# Reshaping a minibinder against Listeria Lin2157

The site on Lin2157, a Listeria protein, poses a mixed chemical problem. An exposed strand offers backbone hydrogen bonds, but aliphatic patches and charged side chains lie close together around it, so a binder has to cover the greasy surface without burying polar groups unpaired.

The target sequence, possibly a single domain of the protein: MVKVTYDGVYVLSVKEDVPAAGILHAGDLITEIDGQSFKSSQEFIDYIHSKKVGDTVKIKYKHGNKNEEASIKLTAIDKKGTPGIGITLVDDLEHHHHHH

The starting minibinder, of 64 residues: SVIEELYKMEKKIKNPEQRKRFKKFVKKAERLQKNGPDEDEGYKLDGVQVEVDGKYYYIFLYYV

Co-folded model of the target and the binder:
Amino acid sequence: MVKVTYDGVYVLSVKEDVPAAGILHAGDLITEIDGQSFKSSQEFIDYIHSKKVGDTVKIKYKHGNKNEEASIKLTAIDKKGTPGIGITLVDDLEHHHHHH
Amino acid sequence: SVIEELYKMEKKIKNPEQRKRFKKFVKKAERLQKNGPDEDEGYKLDGVQVEVDGKYYYIFLYYV
């Protein structure tokens, strides 16, 4: 049985005109949101979708070798008004999903 | 970089159908890095399942 370890989600890109611009960068690894770790990208996304536009989330992330923390205000990321950060993510590349 | 790590993983995929599909996944990741998602793509942008070194990986691209 292979043990699975989830480190977080990698930032692929950040939209230019969102509060996260200049805070998060491509290559950053997000590890916590509002003081909670998450076990999958879906958990991270579901949490953000449960919030509202204008809410602030506290993100812990790694930028290079540095551990960083920032508060980011959620904005509408689509025409439906979905709350989001305005980033494209890629899942943990070393993650090993179910095998049973 | 993330893209470089994806290329490294691509080279380790032995199954030709999986490697071909993964190559398309990497191309999409590159496009998303340069241009962002189209407005009508939703939040689940792409996903692949591949076997590398006897381990199965499920890798996704999301917009949030």
């Amino acid at each position: 049985m292979v043990k699975v370890t989830y480190d977080g989600v990698y930032v692929l890109s950040v939209k230019e005109d969102v509060p996260a611009a200049g805070i998060l960068h491509a290559g950053d690894l997000i590890t916590e949101i509002d003081g909670q770790s998450f076990k999958s990208s879906q958990e991270f996304i579901d949490y953000i979708h449960s919030k509202k536009v204008g809410d602030t989330v506290k993100i812990k992330y790694k930028h290079g070798n540095k551990n960083e923390e920032a508060s980011i205000k959620l904005t509408a990321i689509d025409k439906k008004g979905t709350p989001g950060i305005g980033i494209t993510l890629v899942d943990d590349l070393e993650h090993h999903h179910h095998h049973h | 970089s993330v893209i470089e790590e994806l290329y490294k993983m691509e080279k380790k995929i032995k199954n030709p159908e999986q490697r071909k599909r993964f190559k398309k996944f990497v191309k999409k990741a590159e496009r998303l890095q340069k241009n962002g998602p189209d407005e009508d793509e939703g939040y689940k942008l792409d996903g692949v399942q591949v076997e590398v070194d006897g381990k199965y990986y499920y890798i996704f691209l999301y917009y949030v």

All structures and binding effects described here are computed predictions, not measurements.

In the starting model, the binder's second strand pairs with the target backbone between Ile85 and Asp91. Its terminal Val64 nestles among target Ile45, Ile48, Ile87 and Leu89, while its helices cover target Tyr10, Leu12 and Val90. Target Leu93 to His100 looks like a linker and purification tag, so contacts there may not transfer to the natural protein. All changes below are in the binder.

## p.Leu6Thr, p.Met9Ile and p.Tyr56Phe

This mutant is a poorer predicted binder than the starting design, which remains the current lead. Binder Leu6 rests against target Leu93, whereas threonine only grazes target Leu12. Phe56 loses the tyrosine's faint contact with target His96 and His97, and position 9 has no stable partner either way. Hydrogen bonds from binder Gln33 and Tyr63 also disappear, though no single change can be blamed.

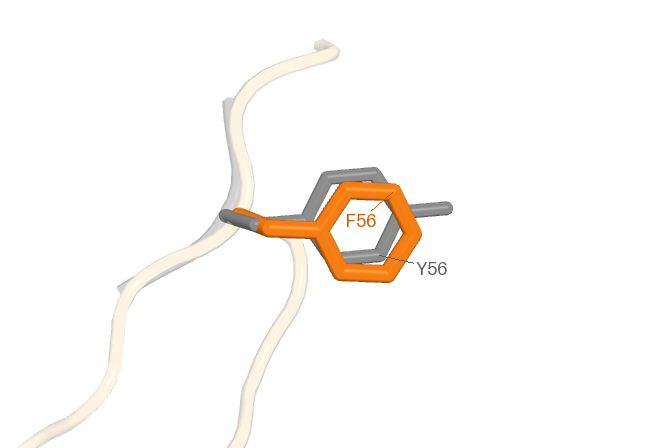
The p.Tyr56Phe site with the old binder laid onto the new pose, old side chain gray and new orange; target residues, otherwise blue, are too distant to draw. In every panel, a dashed line is a polar contact in that particular model; some don't hold up in repeat predictions, and the text doesn't count them.

## p.Ala29Leu

Predicted binding is reduced. Alanine in the second helix only brushes target Leu12, while leucine engages both it and target Thr88. However, binder Ile3 loses target Leu12, and binder Leu32 loses target Thr88 and its hydrogen bond to target Ser13. The added bulk probably displaces neighbours that already cover this surface.

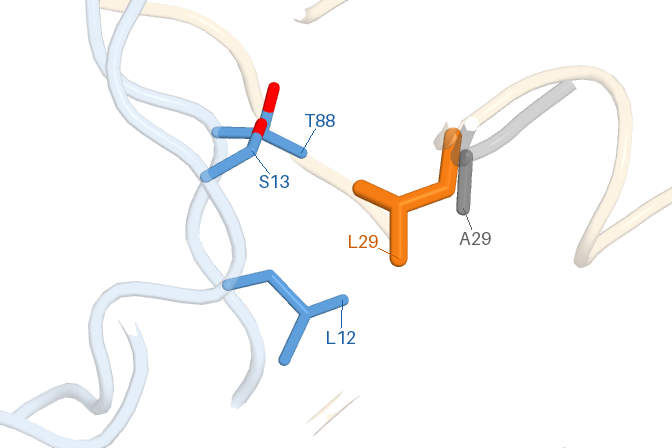
The p.Ala29Leu site, old binder superposed on the new pose, with target Leu12, Ser13 and Thr88.

## p.Leu6Ile, p.Tyr57Ile and p.Tyr62His

Together these changes are expected to hurt. His62 keeps the strand pairing and adds a hydrogen bond to target Ser41, but Ile6 gives up target Leu93 and Ile57 finds no lasting partner. The helices suffer too, as binder Val2 leaves target Val90 and binder Leu32 leaves target Ser13 and Thr88. These losses plausibly outweigh the new bond.

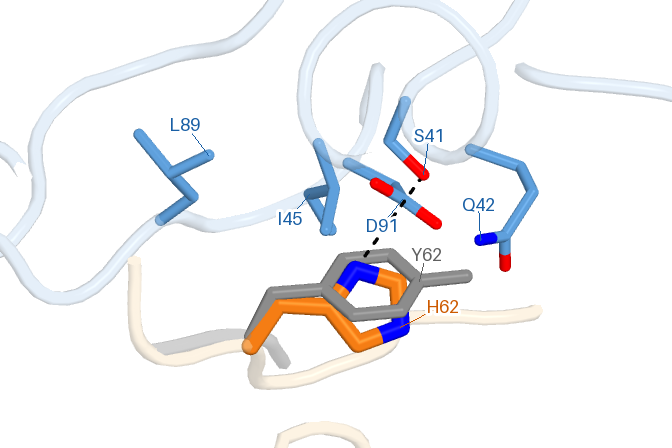
The p.Tyr62His change among target Ser41, Gln42, Ile45, Leu89 and Asp91.

## p.Tyr56Trp

The mutant outperforms the starting design in silico and becomes the current lead. Tyrosine merely skims target His96 and His97, whereas the larger indole lies against target His100. Binder Pro37 takes over target Thr88 from binder Leu32, and binder Tyr63 loses target Ile87. The broader ring may explain the gain, although its partner belongs to the apparent tag.

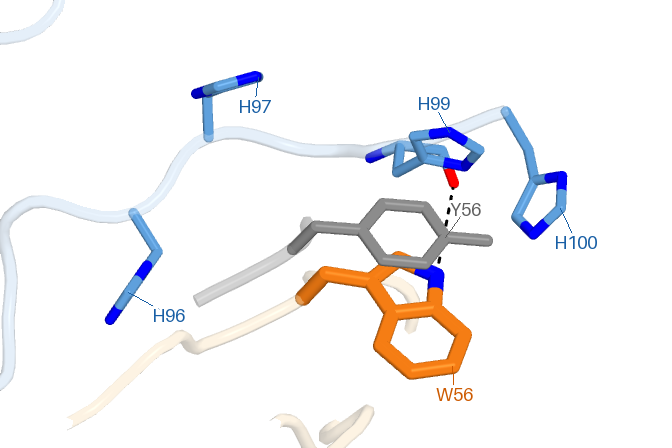
The p.Tyr56Trp change beside target His96, His97, His99 and His100.

## p.Tyr62Gln

This mutant is inferior to the current lead by the score. Glutamine preserves the backbone bond to target Leu89 and the contact with target Ile45, trading packing at target Ser41 for Leu89. The cost may be indirect, since binder Tyr43 loses both its hydrogen bond and its packing with target Gln42.

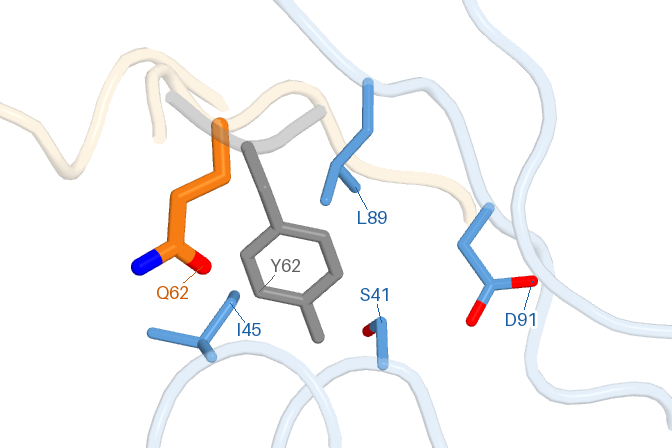
The p.Tyr62Gln change with target Ser41, Ile45, Leu89 and Asp91.

## p.Tyr57Trp

Predicted binding is essentially unchanged, and the change is not kept. Tyrosine has only glancing contact with target Leu93 and His96, while tryptophan spreads across target Leu93, Glu94 and His95. The contacts do not explain why this extra coverage brings no benefit.

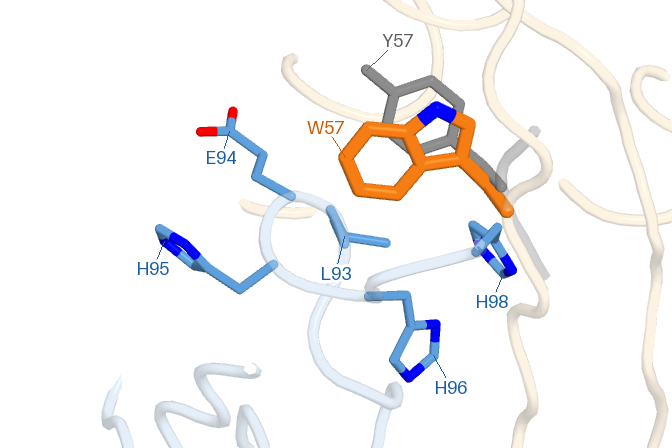
The p.Tyr57Trp change alongside target Leu93, Glu94, His95, His96 and His98.

## p.Tyr43Leu, p.Tyr57His and p.Tyr58Phe

Predicted binding is improved, and all three changes join Trp56 in the current lead. Loop residue 43 leaves target Gln42, Ile45 and His49 for target Ile77, a natural aliphatic partner for leucine. His57 hydrogen-bonds to target Asp92 and lies against target Glu94. Position 58 moves from target His96 to Leu93, pairing backbone to backbone. A longer run of strand pairing could account for the gain, but the individual contributions cannot be separated.

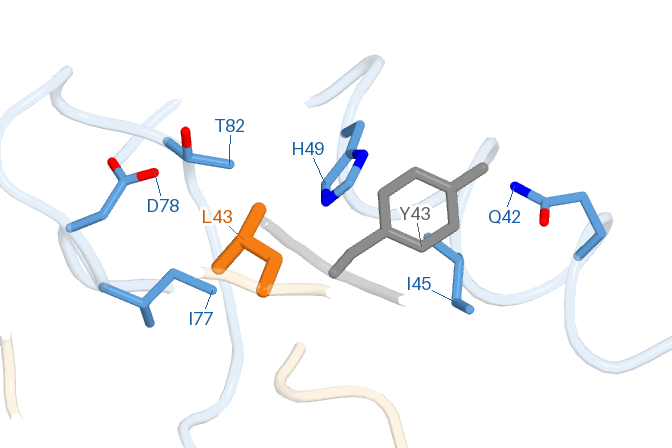
The p.Tyr43Leu change with target Gln42, Ile45, His49, Ile77, Asp78 and Thr82.

## p.Ala29Gly, p.Phe58Tyr and p.Tyr62His

This combination is a far poorer predicted binder. Positions 29 and 58 keep their contacts, while His62 loses target His49 and binder Val2 loses target Val90. Such modest losses hardly explain so large a drop. Glycine may destabilize the second helix, but it is not tested alone.

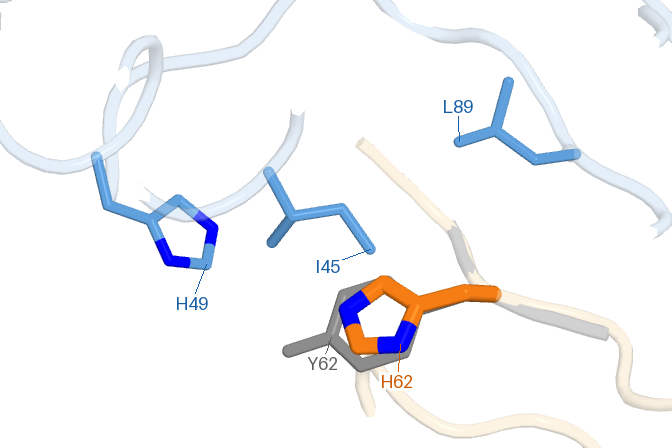
The p.Tyr62His change near target Ile45, His49 and Leu89.

## p.Leu43Ala and p.Phe58Trp

The pair underperforms the current lead in silico. Ala43 no longer reaches target Ile77, and Trp58 keeps its backbone bond but shifts its packing from target Leu93 to His95. New contacts elsewhere, including binder Val64 with target Phe44, apparently fail to repay the lost aliphatic packing.

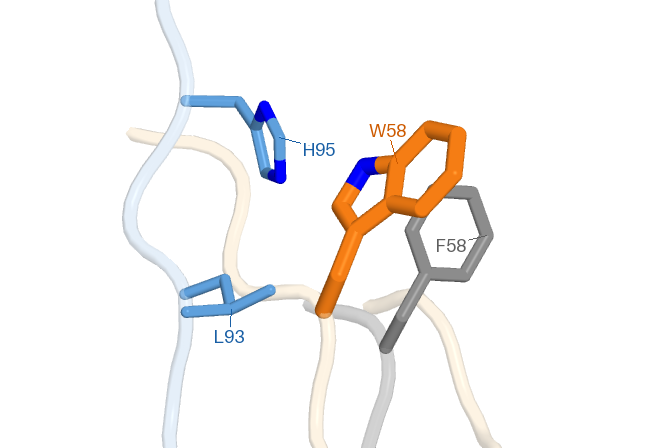
The p.Phe58Trp change beside target Leu93 and His95.

## p.Leu45Thr and p.Phe58Tyr

These changes are expected to hurt binding. Tyr58 meets target Leu93 just as phenylalanine does, while Thr45 loses a marginal contact with target Thr88. Further off, binder Leu43 releases target Ile77, binder Val64 releases target Leu89, and binder Gln33 loses its hydrogen bond to target Leu12. Binder Leu45 may therefore help to position other residues.

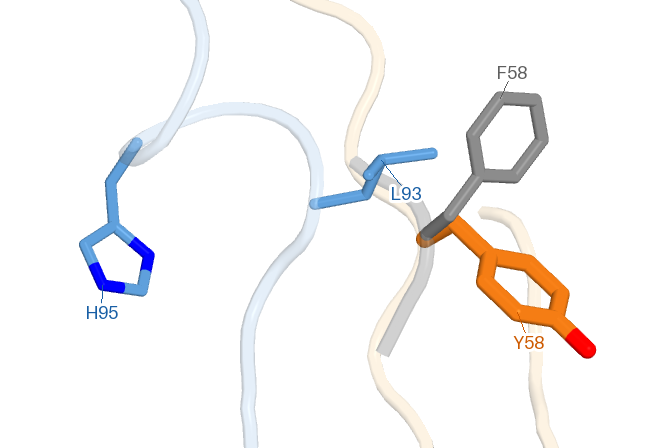
The p.Phe58Tyr change with target Leu93 and His95.

## p.His57Phe, p.Phe60Tyr and p.Tyr63Lys

Predicted binding is sharply reduced. Phe57 cannot make histidine's hydrogen bond to target Asp92, and Tyr60 retains only the backbone pairing with target Asp91. Binder Tyr63 sits among target Lys15, Ile77, Gly86 and Ile87, a surface that lysine scarcely engages. Binder Phe58 also comes unpaired from target Leu93, so the damage seems to be spread along the strand.

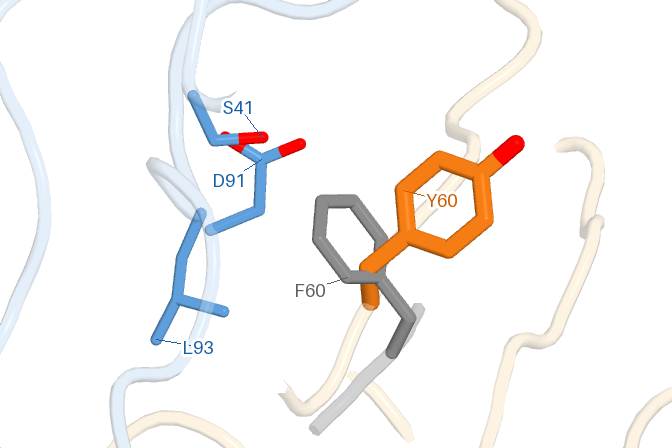
The p.Phe60Tyr change near target Ser41, Asp91 and Leu93.

## p.Leu45Tyr and p.Trp56Phe

By the score, this mutant is inferior to the current lead. Tyr45 loses leucine's fleeting contact with target Thr88, and either ring at position 56 only grazes target Glu94. The contacts offer little explanation, though the result is consistent with the earlier benefit of Trp56.

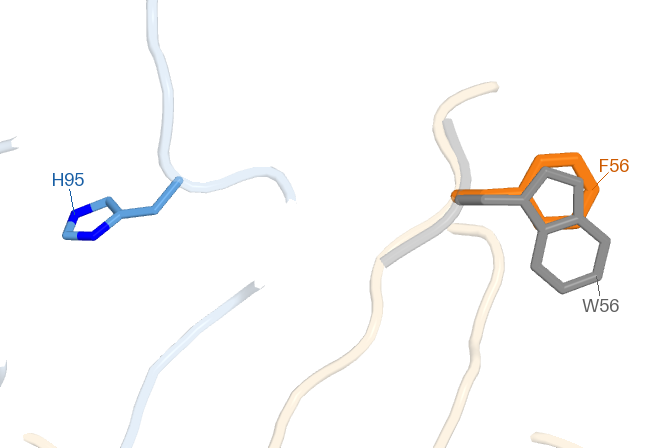
The p.Trp56Phe change next to target His95.

## p.Phe60Thr and p.Tyr62Gln

This mutant is a better predicted binder, and both changes enter the current lead. Thr60 gives up the ring's packing against target Asp91 but keeps the backbone pairing, and a small, polar, strand-favoring residue plausibly suits that acidic neighbour. Gln62 loses target His49, holds on to target Ile45 and Leu89, and gains a hydrogen bond to target Ser41.

Recall that p.Tyr62Gln alone reduces predicted binding in the earlier background. There it lacks this bond and disturbs binder Tyr43, which has since become leucine. Either the new background or Thr60 could explain the reversal.

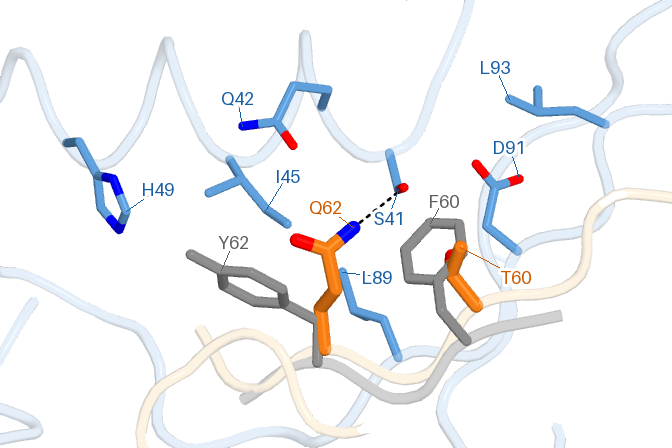
The p.Tyr62Gln and p.Phe60Thr changes with target Ser41, Gln42, Ile45, His49, Leu89, Asp91 and Leu93.

## p.Met9Gln, p.Lys55Arg and p.Ile59Val

The mutant is about level in silico, so the current lead stands. Gln9 turns a faint contact with target Asp92 into a hydrogen bond, Arg55 preserves the salt bridge to target Glu94, and Val59 still meets target Asp92. Binder Phe58 and Leu61 lose their packing with target Leu93 and Val90, respectively, which may cancel the gain.

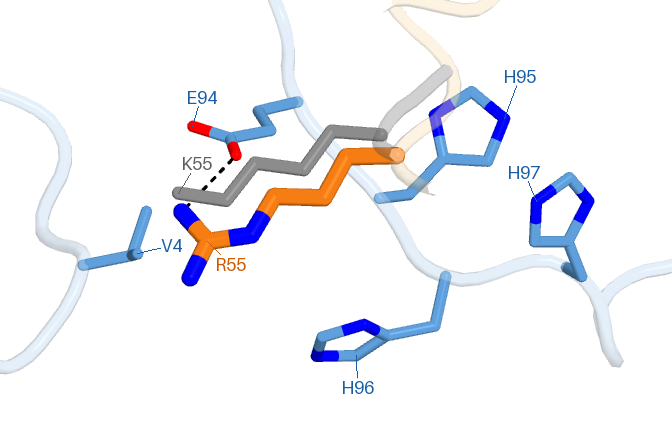
The p.Lys55Arg change among target Val4, Glu94, His95, His96 and His97.

## p.Leu43Asp and p.Gly54Ala

This pair is expected to hurt badly. Asp43 abandons the hydrophobic contact with target Ile77 and brings a negative charge close to target Asp78. Ala54 loses glycine's backbone hydrogen bond to target His97, perhaps because the loop needs a conformation that glycine adopts more easily. Repulsion and loop strain could both contribute.

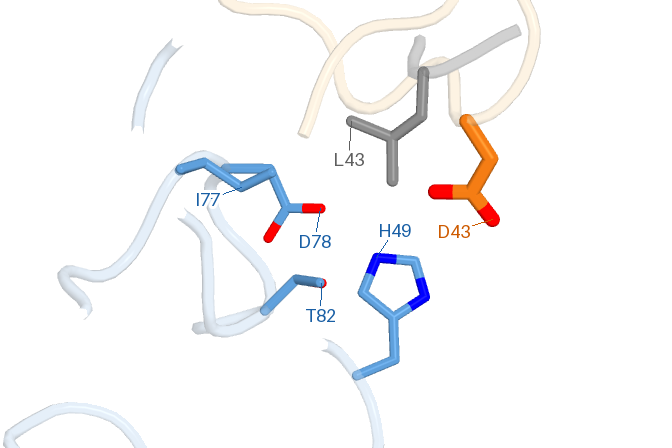
The p.Leu43Asp change with target His49, Ile77, Asp78 and Thr82.

## p.Tyr63Arg

Predicted binding is reduced, and tyrosine stays. Arginine hydrogen-bonds to the backbone of target Ile77 but forfeits the ring's packing against target Lys15, Ile77, Gly86 and Ile87. Binder Leu32, His57 and Phe58 lose contacts as well. Like the earlier lysine mutant, this suggests that a flexible cation cannot replace a flat ring here.

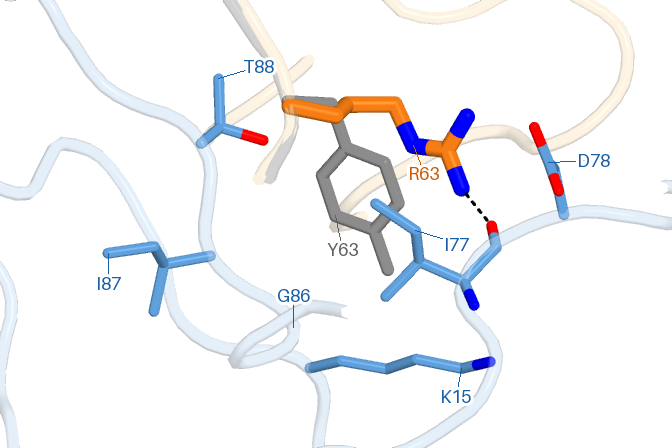
The p.Tyr63Arg change among target Lys15, Ile77, Asp78, Gly86, Ile87 and Thr88.

## The final design and what the target favors

The best design overall carries p.Tyr43Leu, p.Tyr56Trp, p.Tyr57His, p.Tyr58Phe, p.Phe60Thr and p.Tyr62Gln. It is a far better predicted binder than the start, and its interface is modelled with confidence.

Its sequence: SVIEELYKMEKKIKNPEQRKRFKKFVKKAERLQKNGPDEDEGLKLDGVQVEVDGKWHFITLQYV

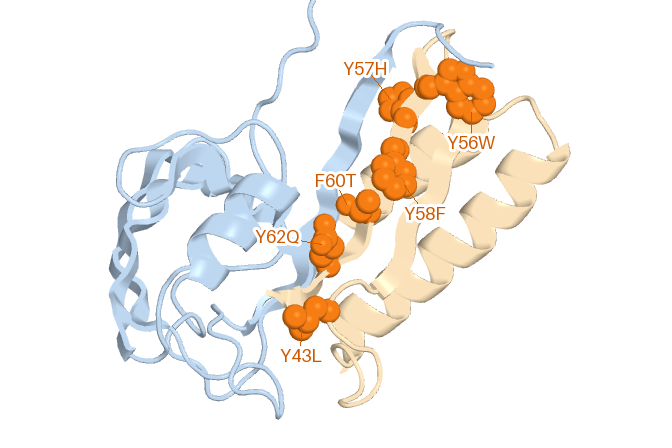
The whole final complex, target pale blue and binder pale orange, with side chains that differ from the start as orange spheres.

The predictions favor a binder strand that pairs with the target backbone through positions 56, 58, 60, 62 and 64. At its end, an aromatic Tyr63 covers the surface around target Ile77, and an aliphatic Val64, never varied, occupies the hydrophobic patch. Leucine at binder position 43 also meets target Ile77, while binder Val2, Ile3, Leu32 and Gln33 hold the region from target Tyr10 to Ser13.

Polar side chains are favored along the polar stretch: His57 by target Asp92, Thr60 by target Asp91 and Gln62 by target Ser41, each supported only in combination. The aromatic Trp56 and Phe58 and the cationic Lys55 complete the binder strand, but they engage the apparent tag and linker and deserve rechecking against an untagged target.

The predictions disfavor leucine in place of binder Ala29 and a cation in place of binder Tyr63. With less certainty, because the changes come in groups, they also disfavor aspartate or alanine at 43, histidine at 62, larger rings at 58, and replacing binder Leu6, Leu45 or Gly54. Above all, they favor keeping the strand pairing and hydrophobic anchors intact over adding a contact at their expense.